# Designing an antibody against a helix-turn-helix domain: charge, backbone and a small greasy patch

The target is a bacteriophage CI repressor helix-turn-helix domain-containing protein from Flavobacterium; domains of this family typically bind DNA. The binder is an antibody Fv, a heavy-chain and a light-chain variable domain. Everything below, structures and binding outcomes alike, comes from computation: these are model predictions, and no experiment has tested them.

Target sequence: MNDATSRFLDVYEYLKTKKIVKNSRDFANELNISTSLFTEISKKRTNAGMIPIQNLIKKYKDIDANWLLTGEGSMIKNSSIEININYKELAEARLEIISLKDEKIEWLNKELKKKKGL

Starting design: VH: QVQLVQSGAEVKKPGASVKVSCKASGYTSTDDDYHWVRQAPGQGLEWMGETFGGDGETTYNEKFKGKATMTRDTSTSTAYMELSSLRSEDTAVYYCTIRRYRSTYRTYWGQGTLVTVSS VL: DIVMTQTPLSLSVTPGQPASISCRSSQSLSEDPDNILIEWYLQKPGQSPKLLIYKASNRASGVPDRFSGSGSGTGFTLKISRVEAEDVGVYYCFQRNSDDPTFGGGTKLEIK

Predicted structure:
């Protein structure tokens, strides 16, 4: 089961906690998928395909599609804590972290070559 | 692995009710979803409904809403299916089944319970 | 309800020969392999049904590799590459993509 499916299920639990959906049958109905399909996803017997994910994002506009697909950022768009328009800033910060990790990997590779006399 | 053992055959008159039990043994789980399937004599299979293991919710085939009641007792690992207002066309073998996935996908089926409705 | 139409209604096969069973749904189920909930069952004489194929093309535990499934949308096929005597029984397709899951009418397989 992929990570996007895990976040899809986290959204279900969130919506239940907020009493926006009552149960698995209600959620499946809101997404125009069978209760059987949602059951297979929830039991980790199959992944949420593109249609369940697309329907979730279309139905629940507050759910951040980038978070759902990548895991980065927050589940809820524009959370009430003041991190406004911060997706761009967060993406830029994450790109910087990736760059620093790439630099560390390059440094480690150079240290490994020194050990091997390469 | 799990074994599903169902209650014995029943003979009922029209208008009566019947309650079929399905007891799970072995590697049982409170998270199991129980499905019910019936088969009239000489006929094919018909899905009746499901009791979801997580929240205990039940989804019925529309044909059986108001006629079937599916419940479970997690303390005994037993599922129940009750049919009310029996008619002769309810004569069938009734199966319980569960789906499992550990490393491979499989289903477990009870042996079936014959319910005969005759006057 | 989604109607599942199986063909043929019965077939008689010489042992060692292939067999093919078709199942068509009255509505498109899915084009995504992860979301096609088509199952194939075999009910041997006097026994409970047993799962052969799940998600259209995946063999269930303990099922010989001579069984294979395929299809998407509205058309699904179960193939047996070499029929054996133990394969006798009634084969059912089953869809779970709707809230009222439905079986096909069954295909009886016999040995010639």
């Amino acid at each position: 089961m992929n990570d996007a499916t895990s976040r899809f299920l986290d959204v279900y639990e969130y919506l239940k906690t907020k009493k926006i959906v009552k149960n698995s049958r209600d959620f499946a109905n809101e997404l125009n998928i069978s209760t059987s399909l949602f059951t297979e996803i929830s039991k980790k017997r199959t992944n949420a395909g593109m249609i369940p994910i697309q329907n979730l994002i279309k139905k629940y506009k507050d759910i951040d599609a980038n978070w759902l697909l990548t895991g980065e950022g927050s589940m809820i768009k524009n959370s009430s804590i003041e991190i406004n328009i911060n997706y761009k800033e967060l993406a830029e910060a994450r790109l910087e972290i990736i760059s620093l990790k790439d630099e560390k990997i390059e440094w480690l590779n150079k240290e490994l070559k020194k050990k091997k006399g390469l | 692995q799990v074994q599903l053992v169902q209650s014995g055959a029943e003979v009922k008159k029209p208008g009566a009710s019947v309650k079929v039990s399905c007891k799970a043994s072995g590697y049982t789980s409170t998270d199991d979803d129980y499905h019910w399937v019936r088969q009239a004599p000489g006929q094919g299979l018909e899905w009746m409904g499901e009791t979801f293991g997580g929240d205990g919710e039940t989804t019925y085939n529309e044909k059986f809403k108001g006629k079937a009641t599916m419940t479970r007792d997690t303390s005994t690992s037993t599922a129940y299916m009750e049919l009310s207002s029996l008619r002769s066309e309810d004569t069938a073998v009734y199966y319980c089944t569960i789906r499992r996935y550990r490393s491979t996908y499989r289903t477990y089926w009870g042996q079936g319970t014959l319910v005969t409705v005759s006057s | 309800d989604i109607v599942m139409t199986q063909t043929p209604l019965s077939l008689s096969v010489t042992p060692g020969q292939p067999a093919s069973i078709s199942c068509r749904s009255s509505q498109s189920l899915s084009e995504d392999p992860d979301n096609i909930l088509i199952e194939w069952y075999l009910q041997k004489p006097g026994q409970s049904p047993k799962l052969l194929i799940y998600k259209a093309s995946n063999r269930a535990s303990g099922v010989p590799d001579r069984f294979s499934g395929s299809g998407s949308g509205t058309g699904f096929t179960l193939k047996i590459s070499r029929v054996e005597a133990e394969d006798v029984g009634v084969y059912y397709c089953f869809q779970r993509n709707s809230d009222d899951p439905t079986f096909g009418g069954g295909t009886k397989l016999e040995i010639k």

Residues are numbered sequentially along each chain, so antibody positions may differ from standard schemes.

The site poses a mixed chemical problem. The target offers positive charge at Arg25, Lys43 and Arg45, with a lone acid, Glu40, among them. Beside these lies a small nonpolar patch, Leu37, Met50, Ile51 and Pro52, and a loop, residues 45 to 49, that exposes polar backbone. A binder must therefore match charges, satisfy backbone groups and cover some greasy surface all at once.

In the starting model, the heavy chain brought acids (Asp31, Asp33, Glu57) towards the target's basic residues and aromatics (Phe52, Tyr101, Tyr105) against Thr39 and Arg45. The light chain met the loop with Asp32, Asp34 and Asn35, and target Glu40 with Arg96. Each design below carried its mutations on the working design, the best one up to that point.

## Light-chain L29F

Leu29 sits in CDR-L1 and had no steady contact with the target. The mutation exchanged a branched aliphatic side chain for a larger aromatic one.

Evaluated L29F: this binder was predicted to bind more weakly than the working design, which stayed unchanged. Phe29 did not reach the target either. The one recorded difference was distant, the loss of heavy-chain Glu57's packing against target Asn23, and the contacts do not really explain the result.

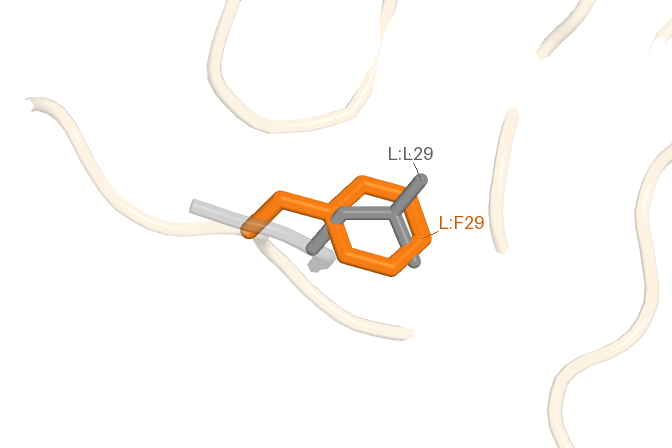
Close-up of light-chain L29F, with the old side chain in gray, the new one in orange and the target in blue; no target residue is close enough to be drawn. Each close-up shows one of several predicted models, with close polar atoms joined by dashes; the discussion ignores those that don't recur across predictions.

## Light-chain N35G+N97Q

Asn35, in CDR-L1, packed against target Leu37 and Pro52, and its side chain hydrogen-bonded to the backbone of Asn47 and Gly49. Asn97, in CDR-L3, only grazed target Ser34. Glycine removed the first side chain; glutamine lengthened the second.

N35G+N97Q vs. the working design, in predicted binding: advantage to the working design, which was kept. Gly35 retained only a faint touch on Leu37, while the backbone of Gln97 gained a hydrogen bond to Ser34 and light-chain Asp99 packed there too. Losing the amide at position 35 probably cost more than these gains returned, though the pair cannot separate the two effects.

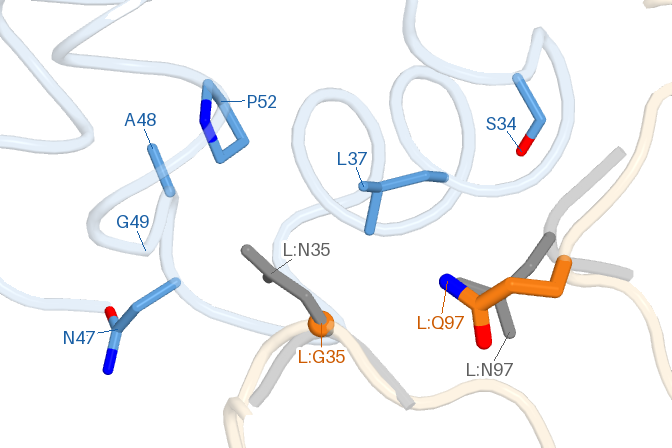
Close-up of light-chain N35G+N97Q with target residues Ser34, Leu37, Asn47, Ala48, Gly49 and Pro52.

## Light-chain D32Y

Asp32, in CDR-L1, used its side chain to hydrogen-bond to the backbone of target Met50. Tyrosine offered a large aromatic ring next to the nonpolar patch.

The binder bearing D32Y was predicted to engage the target less tightly than the working design did, so Asp32 stayed. Tyr32 did pack on target Met50 and Ile51, and heavy-chain Glu57 packed on Arg25. But the bond to Met50's backbone was gone, as was Asn35's bond to the backbone of Asn47. The likely lesson is that added greasy contact did not repay the lost polar ones.

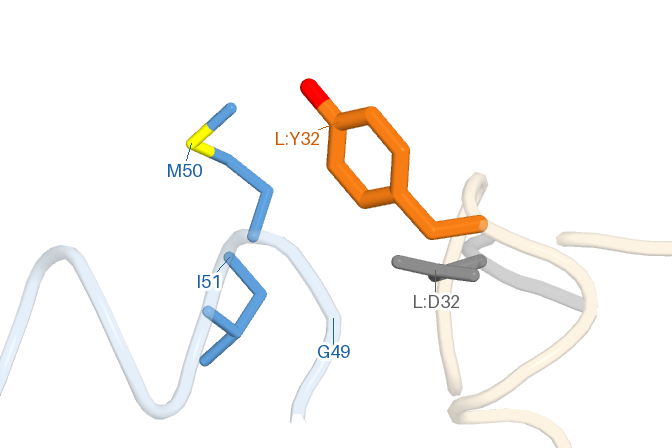
Close-up of light-chain D32Y with target residues Gly49, Met50 and Ile51.

## Heavy-chain D33Y+D55N

Asp33, in CDR-H1, formed a salt bridge with target Lys43. Asp55, in CDR-H2, lay at the edge of target Asn23 and Ser24. Both mutations removed a negative charge, one for an aromatic phenol and the other for a neutral amide.

Set against the working design, D33Y+D55N was predicted to underperform it by a wide margin, and neither mutation was kept. The model could not place this variant reliably, so its new contacts cannot be read. Taking two acids away from a largely basic surface is a plausible cause, but the share of each is unknown.

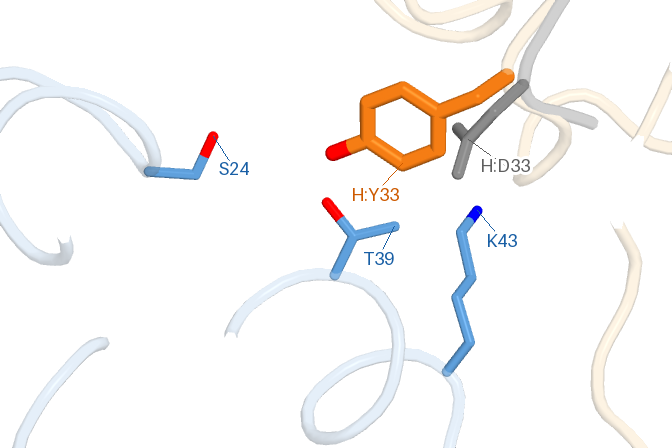
Close-up of heavy-chain D33Y, the variant laid onto the earlier design's pose, with target residues Ser24, Thr39 and Lys43.

## Heavy-chain R99V

Arg99, in CDR-H3, hydrogen-bonded to target Arg45 through its own backbone, not its side chain. Valine is shorter, nonpolar and uncharged.

Evaluated R99V: this binder, too, was predicted to bind more weakly than the working design, and Arg99 remained. Val99 kept just a marginal contact with Arg45. Heavy-chain Asp33 gained a salt bridge with Arg45 and light-chain Asn97 a backbone bond to Ser34, while light-chain Arg96 lost its packing on Ser36. The missing backbone bond may matter, which would mean the mutation acted indirectly, through the loop.

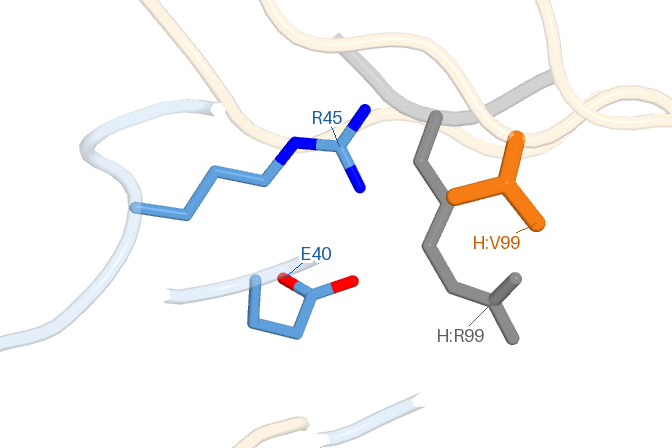
Close-up of heavy-chain R99V with target residues Glu40 and Arg45.

## Light-chain E31P

Glu31, in CDR-L1, had no steady contact with the target. Proline replaced its charged, flexible side chain with a compact nonpolar ring.

E31P vs. the working design, in predicted binding: advantage to the variant, which became the new working design. Pro31 packed on target Ile51, a sensible match of nonpolar surfaces. Elsewhere, heavy-chain Phe52 packed on Ser36, and Asp33 formed a salt bridge with Arg45 while also coming close to the like-charged Glu40.

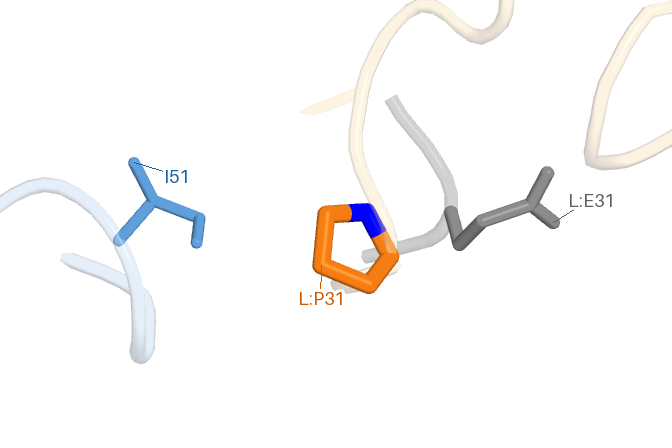
Close-up of light-chain E31P with target residue Ile51.

## Heavy-chain Y105S

Tyr105, in CDR-H3, packed on target Arg45. Serine kept a hydroxyl but gave up the aromatic ring.

The binder bearing Y105S was predicted to engage the target less tightly than the working design did, and Tyr105 was retained. Ser105 had no steady contact with the target. Neighboring Arg100 and Thr104 picked up contacts with Arg45, but Tyr101 lost its packing there and Phe52 its packing on Ser36. The loss of aromatic surface over Arg45 is the probable reason.

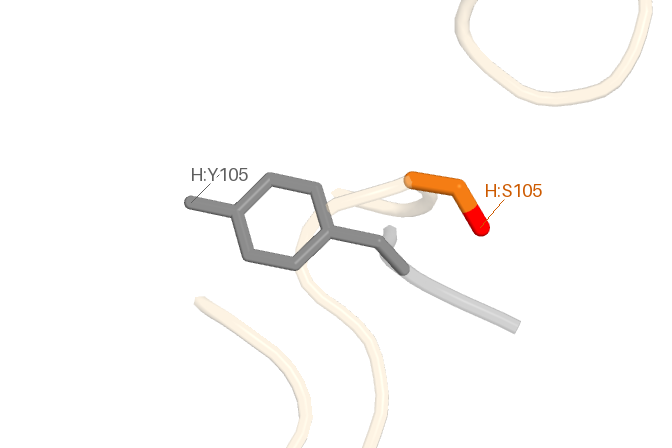
Close-up of heavy-chain Y105S, the old binder laid onto the new pose; no target residue is close enough to be drawn.

## Heavy-chain T58S+R100V

Thr58, in CDR-H2, hydrogen-bonded to target Arg25 through its backbone. Arg100, in CDR-H3, lay at the fringe of target Arg45, a residue of the same charge. Serine trimmed a methyl group; valine removed a positive charge.

Against the working design, T58S+R100V was predicted to outperform it, and both mutations were carried forward. Neither new residue held a steady contact with the target. Instead, heavy-chain Asp55 formed a salt bridge with Arg25 and Phe52 packed on it, while Asp33 let go of Lys43, Arg45 and its awkward neighbor Glu40. Relief of repulsion between arginines may have helped, but the two mutations were not tested apart.

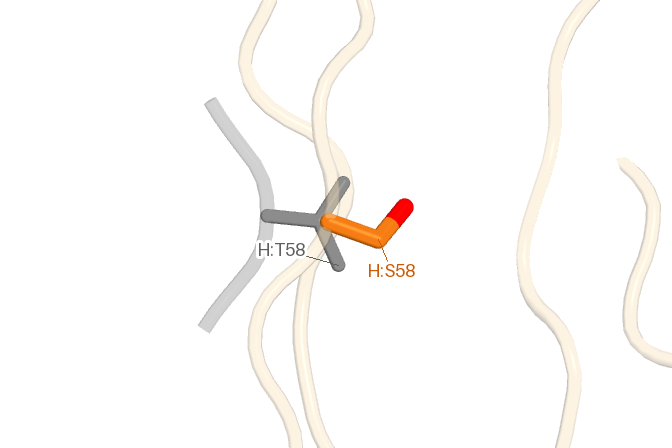
Close-up of heavy-chain T58S; no target residue is close enough to be drawn.

## Heavy-chain Y101I

Tyr101, in CDR-H3, packed on target Arg45. Isoleucine is nonpolar as well, but lacks the ring and the hydroxyl.

Evaluated Y101I: this binder was expected to bind more weakly than the working design, so Tyr101 stayed. Ile101 still packed on Arg45, and light-chain Lys55 even gained a hydrogen bond to that residue's backbone. The contact list therefore does not account for the loss; a flat aromatic ring may simply suit an arginine better.

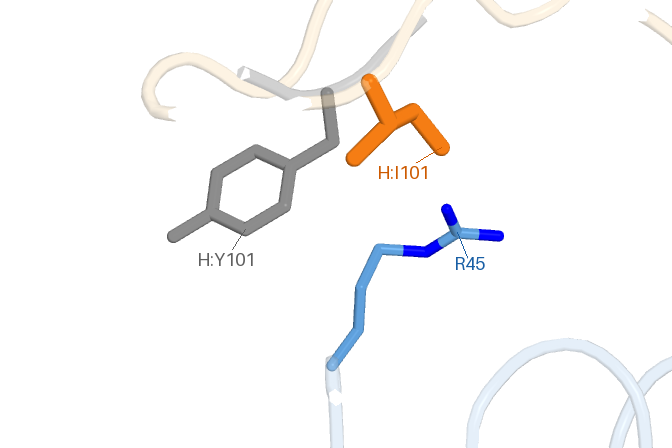
Close-up of heavy-chain Y101I, the old binder laid onto the new pose, with target residue Arg45.

## Heavy-chain D31T

Asp31, in CDR-H1, hydrogen-bonded to target Lys43 through its backbone. Its side chain had formed a salt bridge with Lys43 in the starting model, but no longer did so in the working design. Threonine is neutral and of similar size.

D31T vs. the working design, in predicted binding: a tie, and Asp31 was left in place. Thr31 made the same backbone bond to Lys43, which fits the idea that the charge at this position had little left to do.

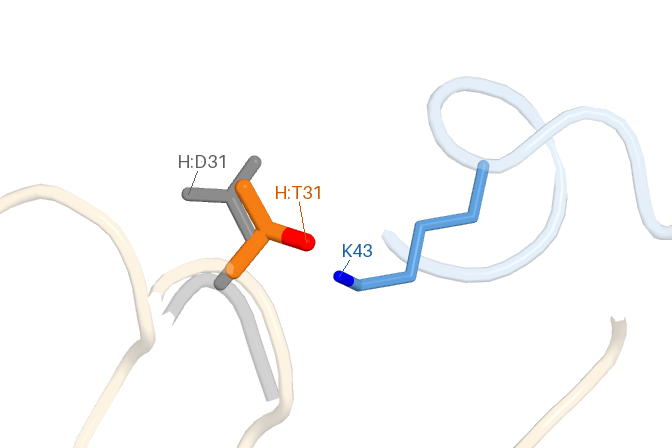
Close-up of heavy-chain D31T with target residue Lys43.

## Light-chain N35L

Asn35 still packed on target Leu37 and still hydrogen-bonded, through its side chain, to the backbone of Asn47 and Gly49. Leucine is close in size but cannot form those bonds.

The binder bearing N35L was predicted to engage the target far less tightly than the working design did, and Asn35 was kept. Leu35 packed on target Leu37, Ala48 and Pro52, so nonpolar contact actually grew. Both backbone bonds disappeared, however, along with Asp34's bond to Asn47 and Asp32's packing on Gly49. Unmet polar backbone is the likely cost.

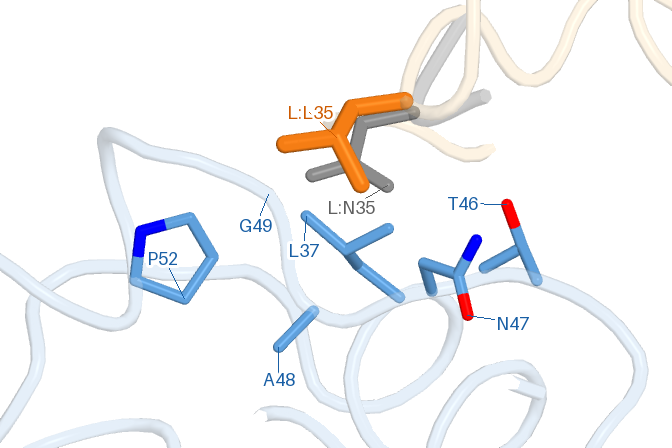
Close-up of light-chain N35L, the old binder laid onto the new pose, with target residues Leu37, Thr46, Asn47, Ala48, Gly49 and Pro52.

## Heavy-chain F52W

Phe52, in CDR-H2, packed on target Arg25 and Thr35. Tryptophan is a larger aromatic.

Measured against the working design, F52W was predicted to underperform it, and Phe52 remained. Trp52 packed on the same two residues, and other binder residues gained contacts: Asp55 with Asn23, Glu57 with Arg25, and Lys55 of the light chain with the backbone of Arg45. Nothing in these contacts explains the drop; the extra bulk may carry a cost they do not show.

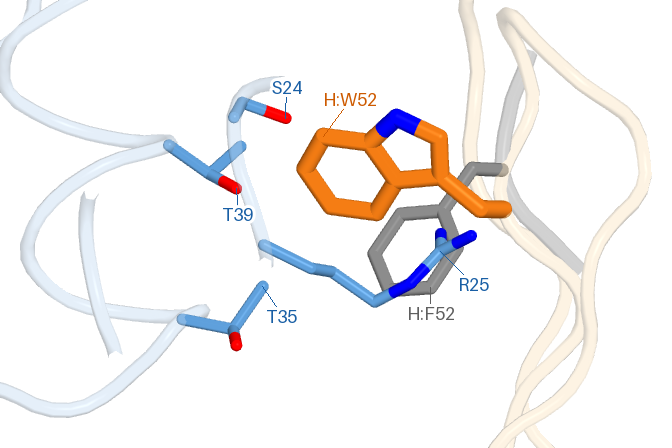
Close-up of heavy-chain F52W with target residues Ser24, Arg25, Thr35 and Thr39.

## Heavy-chain D31W

At Asp31, where the backbone bond to target Lys43 persisted, this mutation introduced a bulky aromatic side chain.

Evaluated D31W: this binder was predicted to bind much more weakly than the working design, which again kept Asp31. Trp31 preserved the backbone bond and packed on target Trp107, outside the original site, while heavy-chain Asp33 regained its salt bridge with Lys43. Since neutral threonine had been tolerated here, size is a likelier culprit than lost charge.

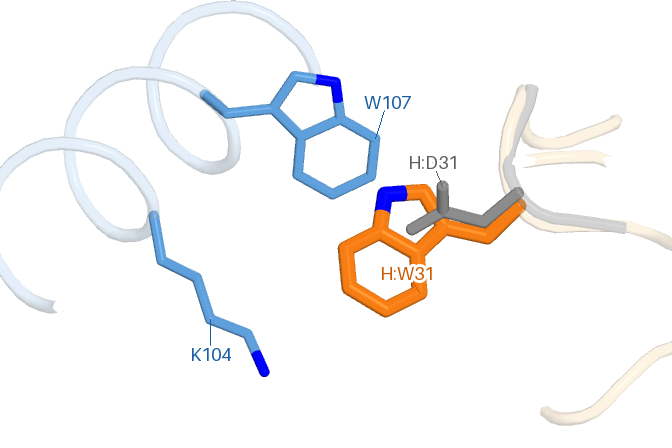
Close-up of heavy-chain D31W, the old binder laid onto the new pose, with target residues Lys104 and Trp107.

## Light-chain D100P

Asp100, in CDR-L3, had no steady contact with the target. Proline removed its charge and restricted the backbone.

D100P vs. the working design, in predicted binding: advantage to the variant, which became the new working design. Pro100 did not touch the target either. Its neighbor Asp99 now packed on target Ser34, while Asp34 lost a hydrogen bond to Asn47. A stiffer loop that presents Asp99 better is one possible explanation.

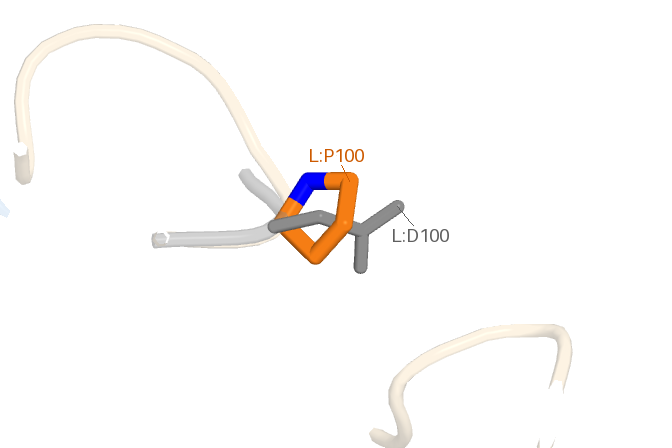
Close-up of light-chain D100P; no target residue is close enough to be drawn.

## Light-chain R96N+N97Y

Arg96, in CDR-L3, formed a salt bridge with target Glu40, packed on Glu40 and Ser36, and hydrogen-bonded to Ser34 through its backbone. Asn97 only skirted Ser34. The mutations replaced a long cation with a short amide and a small amide with an aromatic ring.

Compared with the working design, R96N+N97Y was predicted to fall far short, and neither mutation was adopted. Asn96 kept a hydrogen bond to Glu40, and Tyr97 packed on Leu37 and bonded to Ser34 through its backbone. The salt bridge was lost, as was Asp32's packing on Met50. Losing the positive charge opposite Glu40 is the probable main cost, though Tyr97 may have contributed.

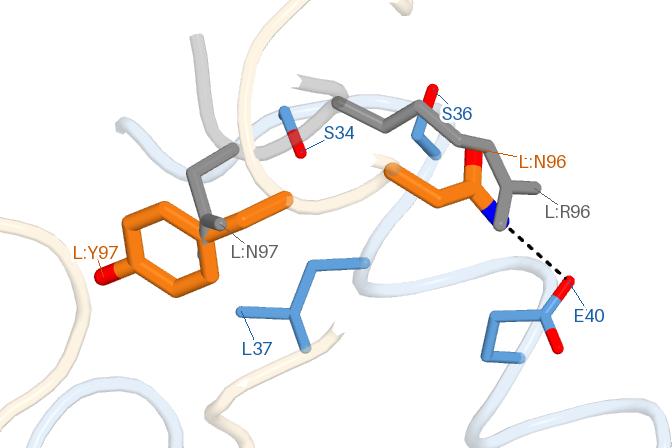
Close-up of light-chain R96N+N97Y with target residues Ser34, Ser36, Leu37 and Glu40.

## The best design

The overall best was the starting antibody with light-chain E31P and D100P and heavy-chain T58S+R100V. It was predicted to bind far more strongly than the start.

Final design: VH: QVQLVQSGAEVKKPGASVKVSCKASGYTSTDDDYHWVRQAPGQGLEWMGETFGGDGESTYNEKFKGKATMTRDTSTSTAYMELSSLRSEDTAVYYCTIRVYRSTYRTYWGQGTLVTVSS VL: DIVMTQTPLSLSVTPGQPASISCRSSQSLSPDPDNILIEWYLQKPGQSPKLLIYKASNRASGVPDRFSGSGSGTGFTLKISRVEAEDVGVYYCFQRNSDPPTFGGGTKLEIK

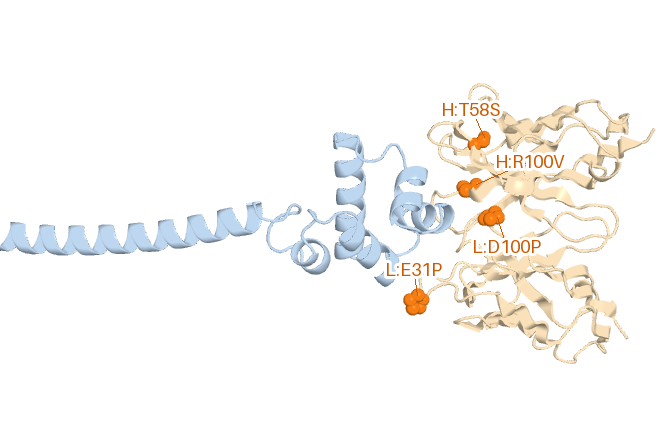
The whole final complex, target in pale blue and binder in pale orange, with the side chains that differ from the start as orange spheres.

## What this target wants from a binder

The predictions favor negative charge near target Arg25, supplied in the final model by heavy-chain Asp55 and Glu57, and positive charge at light-chain 96 to meet Glu40. They favor aromatics in the heavy chain: phenylalanine rather than tryptophan at 52, and tyrosine at 101 and 105, where isoleucine and serine respectively did worse.

The loop wants polar side chains that reach its backbone. Light-chain Asp32 and Asn35 do this, and greasier replacements at either position lost ground despite packing well. Nonpolar contact helped where it cost no such bond, as with Pro31 against Ile51. Proline at light-chain 100 was also favored, without touching the target.

The predictions advise against bulk at heavy-chain 31, where aspartate and threonine were equivalent, and against valine at heavy-chain 99. Some questions stay open: how T58S and R100V share their gain, whether D33Y or D55N did the greater harm, and whether light-chain 97 matters, since it changed only alongside a more important neighbor.